Q: The site on this target, an archaeal DUF2769 domain-containing protein, mixes greasy side chains with polar groups and exposed backbone. How can a nanobody cover the former without stranding the latter, which give up water on binding?

The target: MEKFLQIAKSMEGMSKEELAKSLEGKKSMCICGNCPSYDECTKNKEELLFCAIGKSECMITMKGCVCPSCPVTSDMGLTHSYFCTRGSEKQQRGM

The starting nanobody: QVQLQESGGGLVQAGGSLRLSCAKSGRTIDLLGMGWFRQAPGKEREFVAAITWSTGSTNYADSVKGRFTILRDKGMNTAYLQMNSLEPEDTAVYYCAAIEKSTNPIRRKQFWGQGTQVTVSS

Here is the predicted structure of the unmutated complex.
């Protein structure tokens, strides 16, 4: 089974508390805050982990994407990018 | 003060190989990862390859998959980029980058090398 699918299945089996703790752990690897497209709106809302949580609530002007270089990408087996404007990996896969 | 020093660039014929090195020196920091970016004249800087420092997990730009390999030596605080089957389109200044592991992921410090020129002749 593909790495992302294994991880997604594992997360479906988690309680609310387990999932929240897992996501907090992934924030420790997240580099969204260092992306050129990360703006004052996203910073003020402290948005991170768009790849797992979903697209930003902010109107982002894209100035590039650093998701391919993010440790979360390899950790979760992510195959998409531009998550902050296009949605999470699950959403972009139609899951 | 953290310093990144690239080496290994140069002139090579199409189909050839080069190995870039990037050594981190100066202040001791916890690394989240290291990576390589490149910039050709008149183009934006683009991602090439990255490695997660603790796990060794890698990711690559589509344009270099199967040809380039990123490696790390944690003891030497050094990342390498093995570039095989080089094409003229790979000609660029290659920059090493490092990102600090931090308790505040919104304010991570990021460091860049000065760049090393890679030129692939046809």
């Amino acid at each position: 089974m593909e790495k992302f699918l294994q991880i997604a299945k594992s997360m479906e089996g988690m309680s609310k508390e387990e999932l929240a703790k897992s996501l907090e752990g992934k924030k420790s690897m997240c580099i969204c805050g260092n992306c050129p497209s990360y703006d004052e709106c996203t910073k003020n809302k402290e948005e991170l982990l768009f790849c797992a949580i979903g697209k930003s609530e902010c109107m982002i002007t894209m100035k590039g994407c650093v998701c391919p270089s993010c440790p979360v990408t390899s950790d979760m087996g992510l195959t998409h990018s531009y998550f902050c404007t296009r949605g999470s990996e699950k959403q972009q896969r139609g899951m | 003060q953290v310093q990144l020093q690239e080496s290994g660039g140069g002139l090579v014929q199409a189909g050839g190989s080069l190995r870039l090195s990037c050594a981190k020196s100066g202040r001791t920091i916890d690394l989240l990862g290291m990576g390589w970016f490149r910039q050709a004249p008149g183009k934006e800087r683009e991602f090439v390859a990255a490695i997660t420092w603790s796990t060794g997990s890698t990711n690559y730009a589509d344009s270099v998959k199967g040809r380039f390999t990123i490696l790390r030596d944690k003891g030497m605080n050094t990342a390498y980029l093995q570039m095989n089957s080089l094409e003229p389109e790979d000609t660029a200044v290659y920059y090493c980058a490092a990102i600090e592991k931090s308790t505040n992921p919104i304010r991570r410090k990021q460091f860049w090398g000065q760049g090393t020129q890679v030129t692939v002749s046809s």

A: It needs close nonpolar fit alongside well-placed hydrogen bonds. All structures and binding effects here are computed predictions, not measurements. Numbering runs sequentially along each chain, with no antibody scheme. Every change is in the binder, and each mutant is compared with the parent sequence, the best design so far.

Q: Does the Pro105Tyr mutant hold the target more tightly?

A: Yes, far more tightly by prediction, and it becomes the parent sequence. In CDR3, proline touches only target Leu48, while tyrosine also reaches target Lys27 and Ser28. The larger ring probably covers more of that helix surface, outweighing a lost hydrogen bond between binder Thr52 and target Ser74.

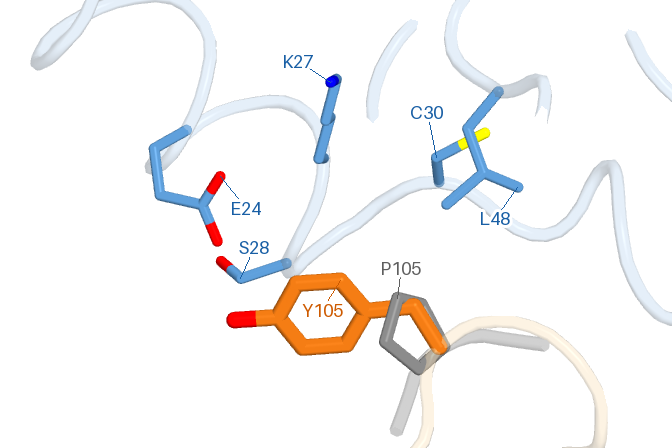
Pro105Tyr, old side chain gray and new one orange, with target Lys27, Ser28 and Leu48 in blue. Dashes in these pictures mark polar contacts in a single prediction; the text counts only contacts that most of the models share.

Q: Is Asn59Tyr + Ile106Leu + Arg108Lys a worse binder than the parent sequence?

A: Yes, predicted to be much worse, with no dependable placement on the target. In the parent, CDR2's Asn59 hydrogen-bonds to the backbone of target Pro68 and Cys70. In CDR3, Ile106 rests on target Tyr38 and Leu48, and Arg108 bonds to the backbone of target Ser28 and Cys30. Lysine keeps the charge without arginine's spread of donors, but blame cannot be assigned.

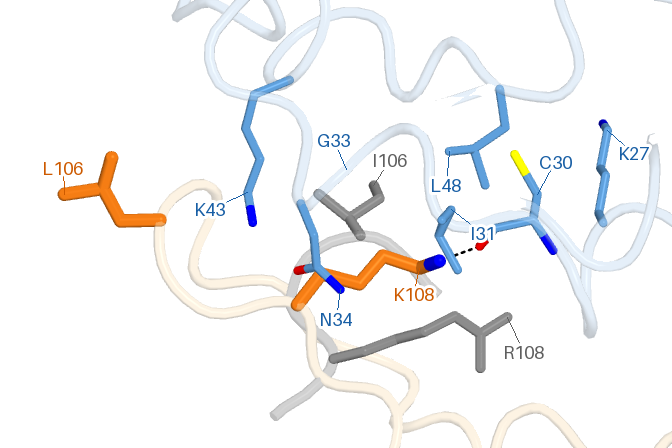
Arg108Lys and Ile106Leu near target Cys30, Asn34 and Leu48.

Q: True or false: Thr52Ile + Ser57Thr + Tyr105Phe costs binding.

A: True, the predicted loss is large and the binding mode uncertain. In the parent's CDR2, Thr52 lies against target Pro71 and Ser57 grazes target Ser74. Hydroxyls disappear at binder positions 52 and 105, and either might matter.

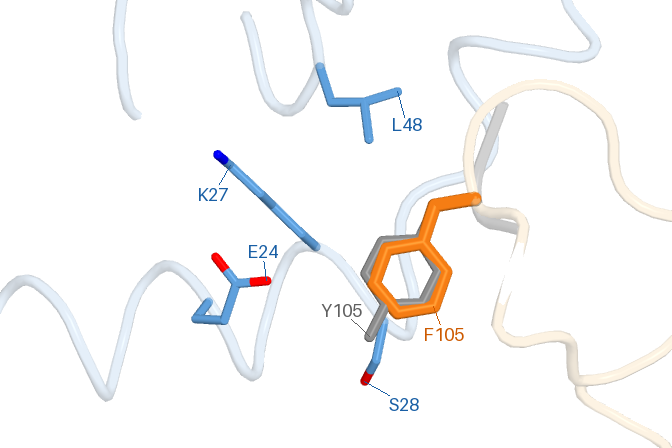
Tyr105Phe beside target Glu24, Lys27, Ser28 and Leu48.

Q: Does Asn59Ser + Ile99Phe + Tyr105Phe tighten the grip?

A: Seemingly not; the modelled grip loosens greatly, and no reliable pose emerges. Ile99 in CDR3 ordinarily meets target Ile31, where a ring may be too bulky, although the other changes could account for the loss.

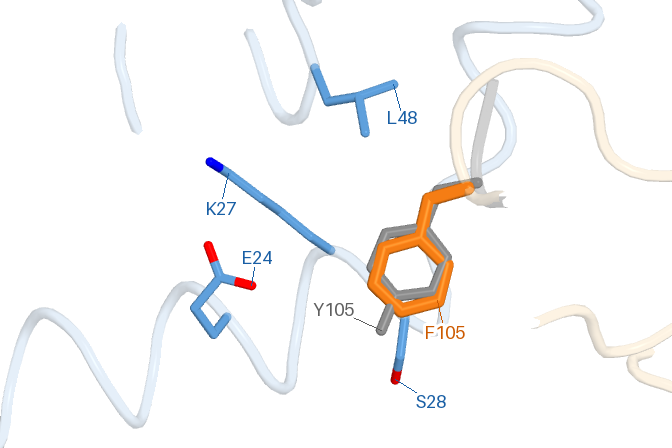
Tyr105Phe with target Lys27, Ser28 and Leu48.

Q: Is the binder worse with Asn59Ser alone?

A: Yes, far worse in the prediction. Serine keeps the hydrogen bond to target Pro68's backbone but loses the one to Cys70's. Asparagine's longer amide, both donor and acceptor, apparently bridges what a small hydroxyl cannot.

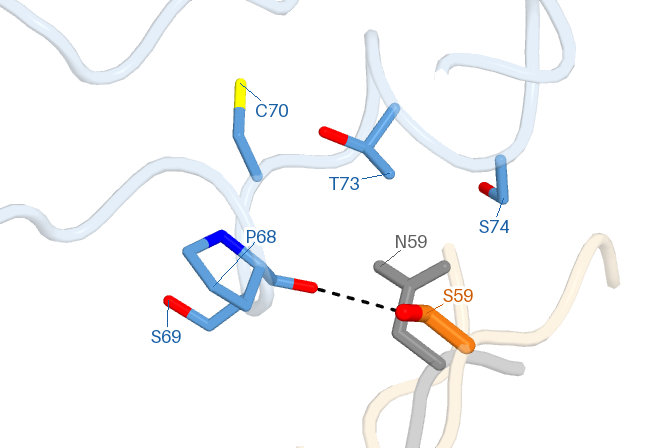
Asn59Ser beside target Pro68 and Cys70.

Q: True or false: Thr52Ile + Ile99Leu + Thr103Ser gives up binding.

A: True, a great deal is predicted to go. Yet Ile52 still touches target Pro71, Leu99 still touches target Ile31, and CDR3 position 103 has no lasting contact either way. The contacts leave this loss unexplained.

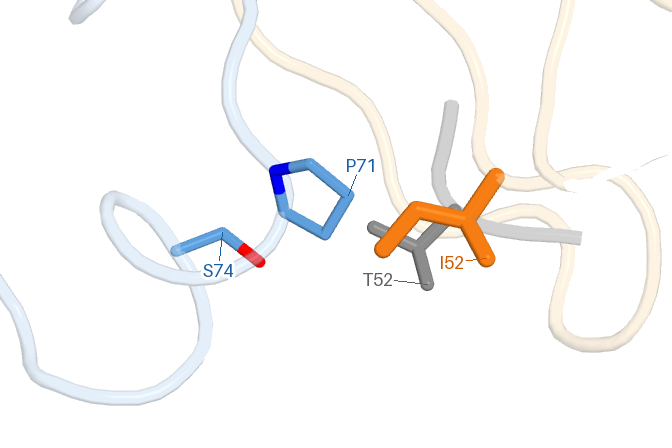
Thr52Ile near target Pro71 and Ser74.

Q: Does Thr52Pro + Ser57Thr + Thr58Val hold on more firmly?

A: No, its computed hold is much weaker. Thr57 gains hydrogen bonds to target Ser74, but Pro52 leaves target Pro71, and Val58 loses threonine's faint touch on Ser74. Proline may distort CDR2; in any case, the new bonds do not compensate.

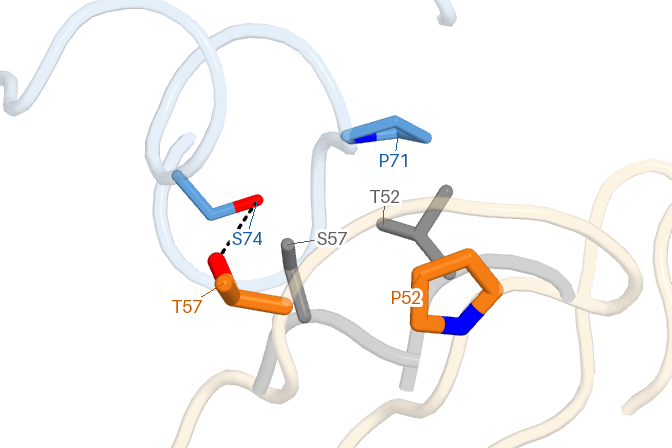
Ser57Thr and Thr52Pro with target Pro71 and Ser74.

Q: Is Asn59Pro + Ile99Leu + Tyr105Thr worse than the parent sequence?

A: Yes, much worse by prediction, with no trustworthy pose. Proline has no donor for the target backbone, and threonine lacks the reach of Tyr105's ring. Both plausibly contribute.

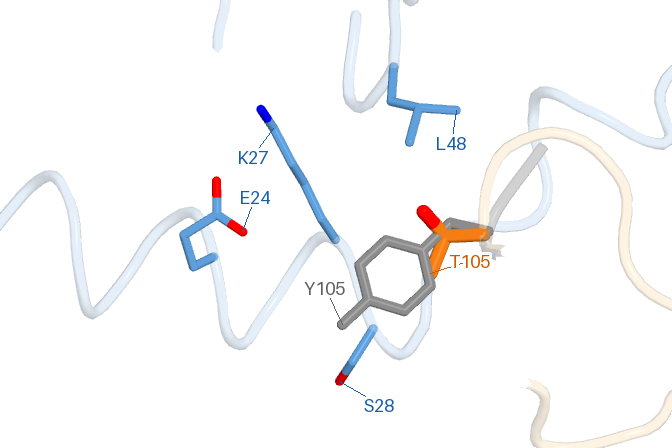
Tyr105Thr near target Lys27, Ser28 and Leu48.

Q: True or false: Leu31Phe costs binding.

A: False; predicted binding stays about level, and the parent sequence stands. Neither side chain at this CDR1 position steadily touches the target. Binder Thr52 regains its hydrogen bond to target Ser74, without evident benefit.

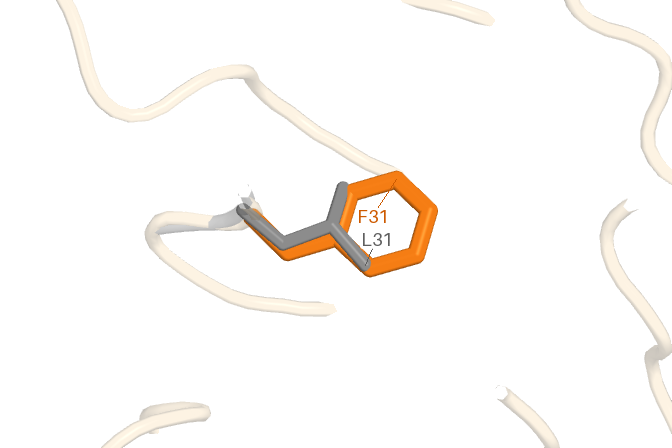
Leu31Phe, with no target residue near enough to draw.

Q: Does Leu32Tyr grip more tightly?

A: Seemingly not; the predicted grip weakens sharply and the pose becomes unreliable. Leu32, also in CDR1, nestles against target Met29 and Pro71. That nonpolar spot probably cannot accommodate a long ring with a polar tip.

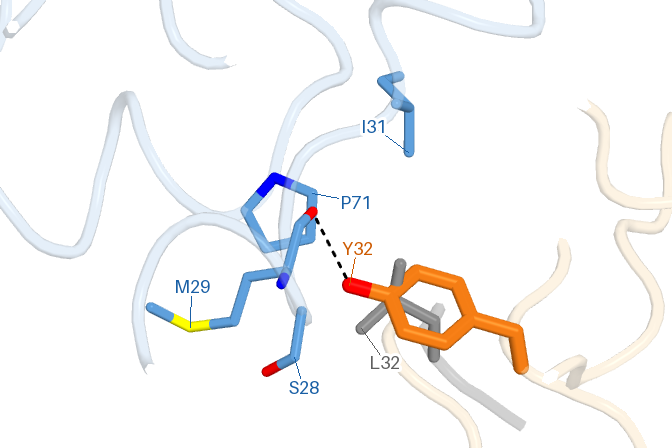
Leu32Tyr beside target Met29 and Pro71.

Q: Is the binder worse after Leu32Tyr + Asn59Trp + Arg108Tyr?

A: Yes, computed to be far worse, without a settled position. Leu32Tyr already does that alone, so little can be learned about putting rings in place of the two residues that bond to target backbone.

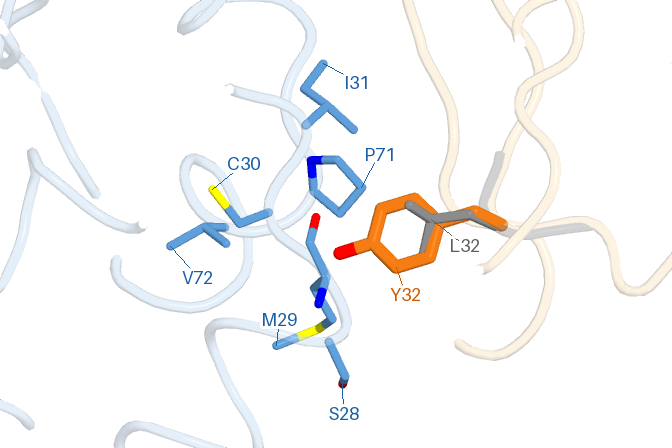
Leu32Tyr laid onto the parent's pose, near target Met29, Ile31 and Pro71.

Q: True or false: Leu32Ser sacrifices binding.

A: True, heavily so in the model, which finds no convincing pose. Small, polar serine would leave target Met29 and Pro71 poorly covered. Together with tyrosine, this suggests that both size and greasiness matter here.

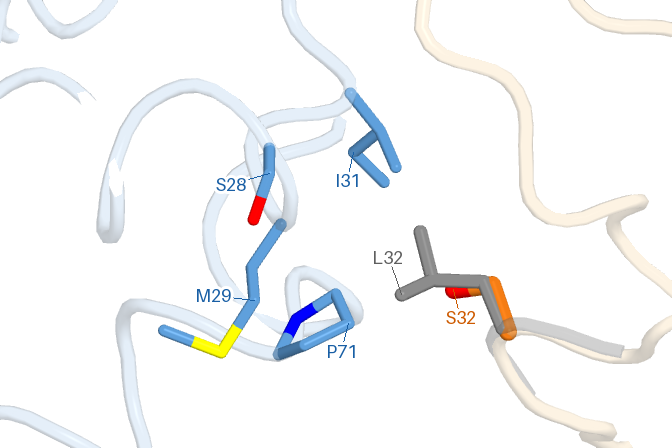
Leu32Ser laid onto the parent's pose, by target Met29 and Pro71.

Q: Does Asn59Leu strengthen the hold?

A: No, the predicted hold is far weaker and its geometry uncertain. Leucine is about asparagine's size, but its side chain cannot hydrogen-bond to the backbone of target Pro68 and Cys70. Filling the space appears insufficient.

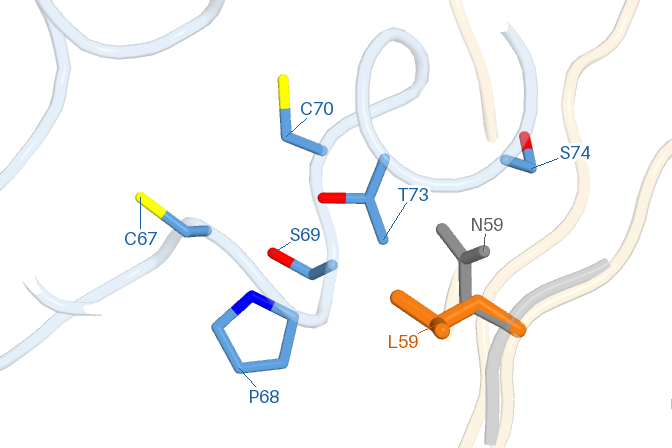
Asn59Leu laid onto the parent's pose, by target Pro68 and Cys70.

Q: Is Asn59Thr + Tyr105Trp + Ile106Val a poorer binder?

A: Yes, it is predicted to bind worse. Trp105 adds contact with target Glu24 and Val106 with target Glu46, both keeping their earlier partners. But Thr59, like serine, bonds to target Pro68 and misses Cys70. The loss is milder than with Asn59Ser, perhaps because the added packing offsets some of it.

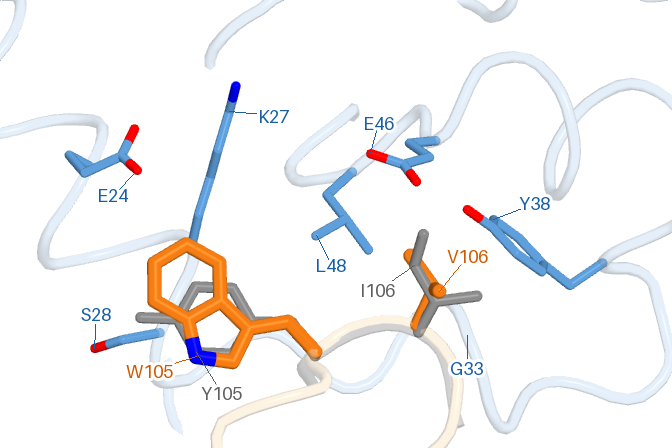
Tyr105Trp and Ile106Val among target Glu24, Tyr38, Glu46 and Leu48.

Q: True or false: Arg107Asp costs binding.

A: True, modelled binding falls. Both residues at this CDR3 position only brush target Asn34, and binder Ile106 gains a contact with target Lys43. An acid near that lysine sounds attractive, but no salt bridge appears, and the contacts do not explain the decline.

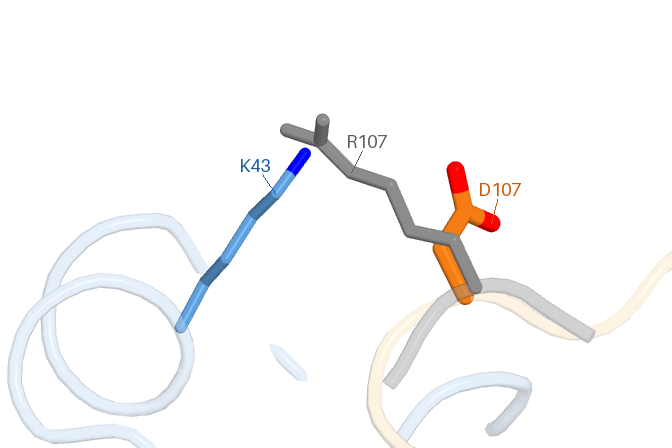
Arg107Asp with target Lys43.

Q: Does Leu32Thr + Ala50Pro + Ser57Thr hold on more tightly?

A: Seemingly not; predicted binding drops steeply, leaving no credible pose. Threonine is shorter and more polar than Leu32, echoing serine there. Ala50 in CDR2 sits against target Ser69, and proline could also disturb the binder's backbone.

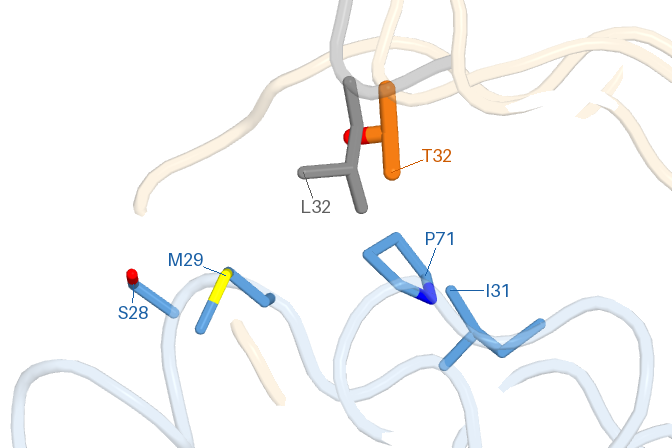
Leu32Thr near target Met29 and Pro71.

Q: Is Ile99Leu + Tyr105Phe + Ile106Met worse than the parent sequence?

A: Yes, the prediction is worse. All three keep their target partners: Ile31 for Leu99; Lys27, Ser28 and Leu48 for Phe105; and Tyr38 and Leu48 for Met106, which adds Glu46. Subtler fit or the missing hydroxyl may be responsible, but the contacts cannot say.

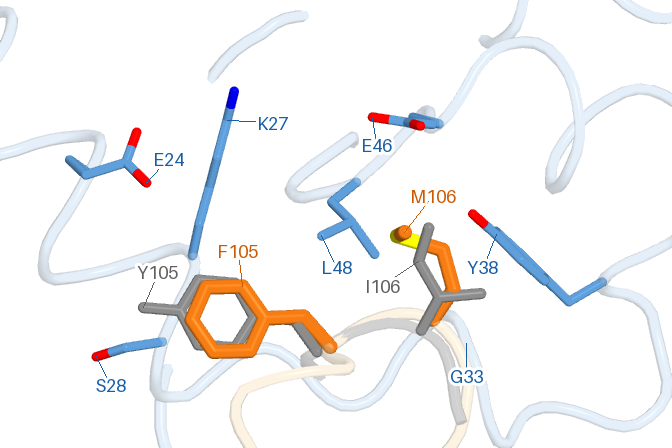
Tyr105Phe and Ile106Met among target Lys27, Tyr38, Glu46 and Leu48.

Q: True or false: Leu32Val + Tyr105Phe + Arg108Asp loses binding.

A: True, the computed loss is severe, with no clear docking position. Valine shortens the reach toward target Met29 and Pro71, and aspartate cannot donate arginine's hydrogen bonds to the target backbone. Their shares cannot be separated.

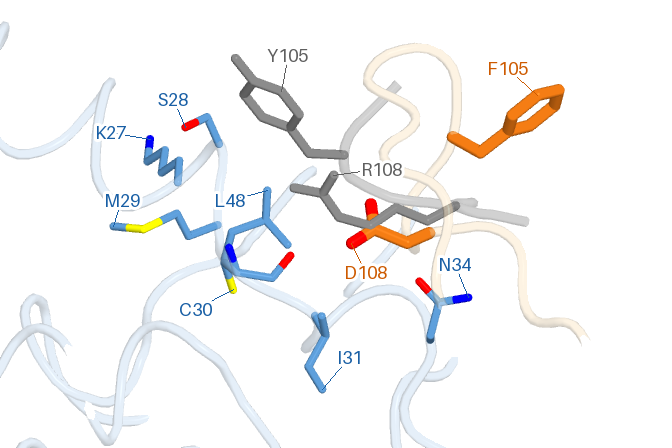
Arg108Asp and Tyr105Phe laid onto the parent's pose, near target Ser28, Cys30 and Leu48.

Q: Does Gly33Leu + Thr55Ser + Gln110Glu grip more tightly?

A: Seemingly yes; predicted binding improves, and all three changes are kept. In CDR1, where glycine made no steady contact, Leu33 meets target Ile31 and Pro71. In CDR3, Glu110 packs against and hydrogen-bonds to target Asn34, which glutamine only skimmed. CDR2 position 55 stays out of contact, and Ile106 lets go of target Leu48. Either new interaction could supply the gain.

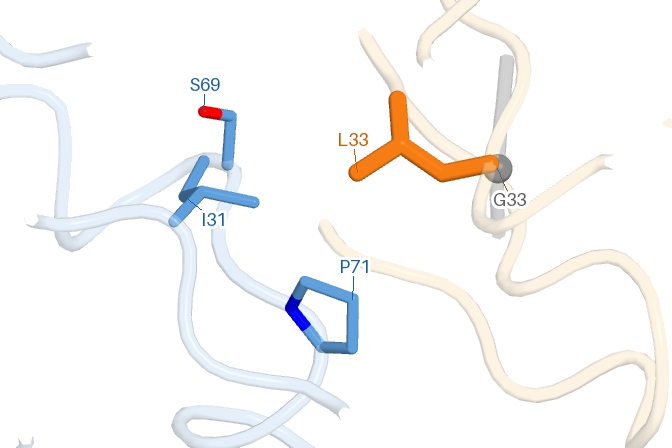
Gly33Leu with target Ile31, Ser69 and Pro71.

Q: Which design comes out best overall?

A: The one carrying Gly33Leu + Thr55Ser + Pro105Tyr + Gln110Glu, predicted to bind far better than the start, with a confidently modelled interface.

Its sequence: QVQLQESGGGLVQAGGSLRLSCAKSGRTIDLLLMGWFRQAPGKEREFVAAITWSSGSTNYADSVKGRFTILRDKGMNTAYLQMNSLEPEDTAVYYCAAIEKSTNYIRRKEFWGQGTQVTVSS

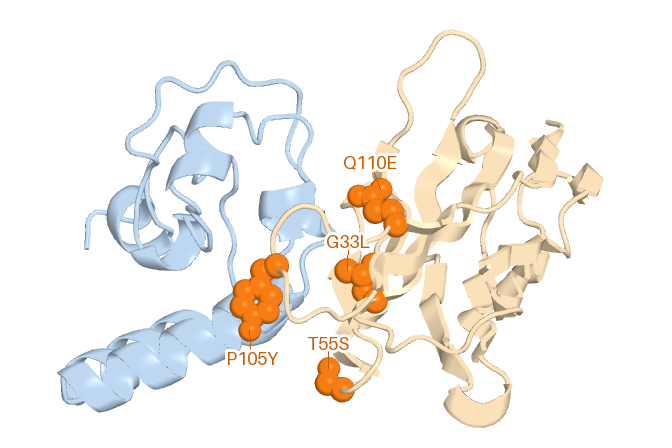
The whole final complex, target pale blue and binder pale orange, with side chains that differ from the start as orange spheres.

Q: What does this target want from a binder?

A: The predictions favor nonpolar cover over target Met29, Ile31 and Pro71, supplied by binder Leu32, Leu33 and Ile99, with Thr52 alongside. Framework Phe47 covers target Pro68 and Ser69, and Ile106 lies on target Tyr38 and Glu46. The clearest gain is tyrosine at binder position 105, spanning target Lys27, Ser28 and Leu48 and, in the final model, hydrogen-bonding to Glu24.

They also favor precise polar partners: binder Asn59 for the backbone of target Cys70, Arg108 for that of target Ser28 and Cys30, and possibly Glu110 for target Asn34. Arg108, however, is only ever changed in combination.

They disfavor tyrosine or small side chains at binder position 32, any tested replacement of Asn59, and aspartate at 107, even though Arg107 ends up near the like charge of target Lys43. Extra contacts elsewhere do not appear to repay the loss of a well-fitted one.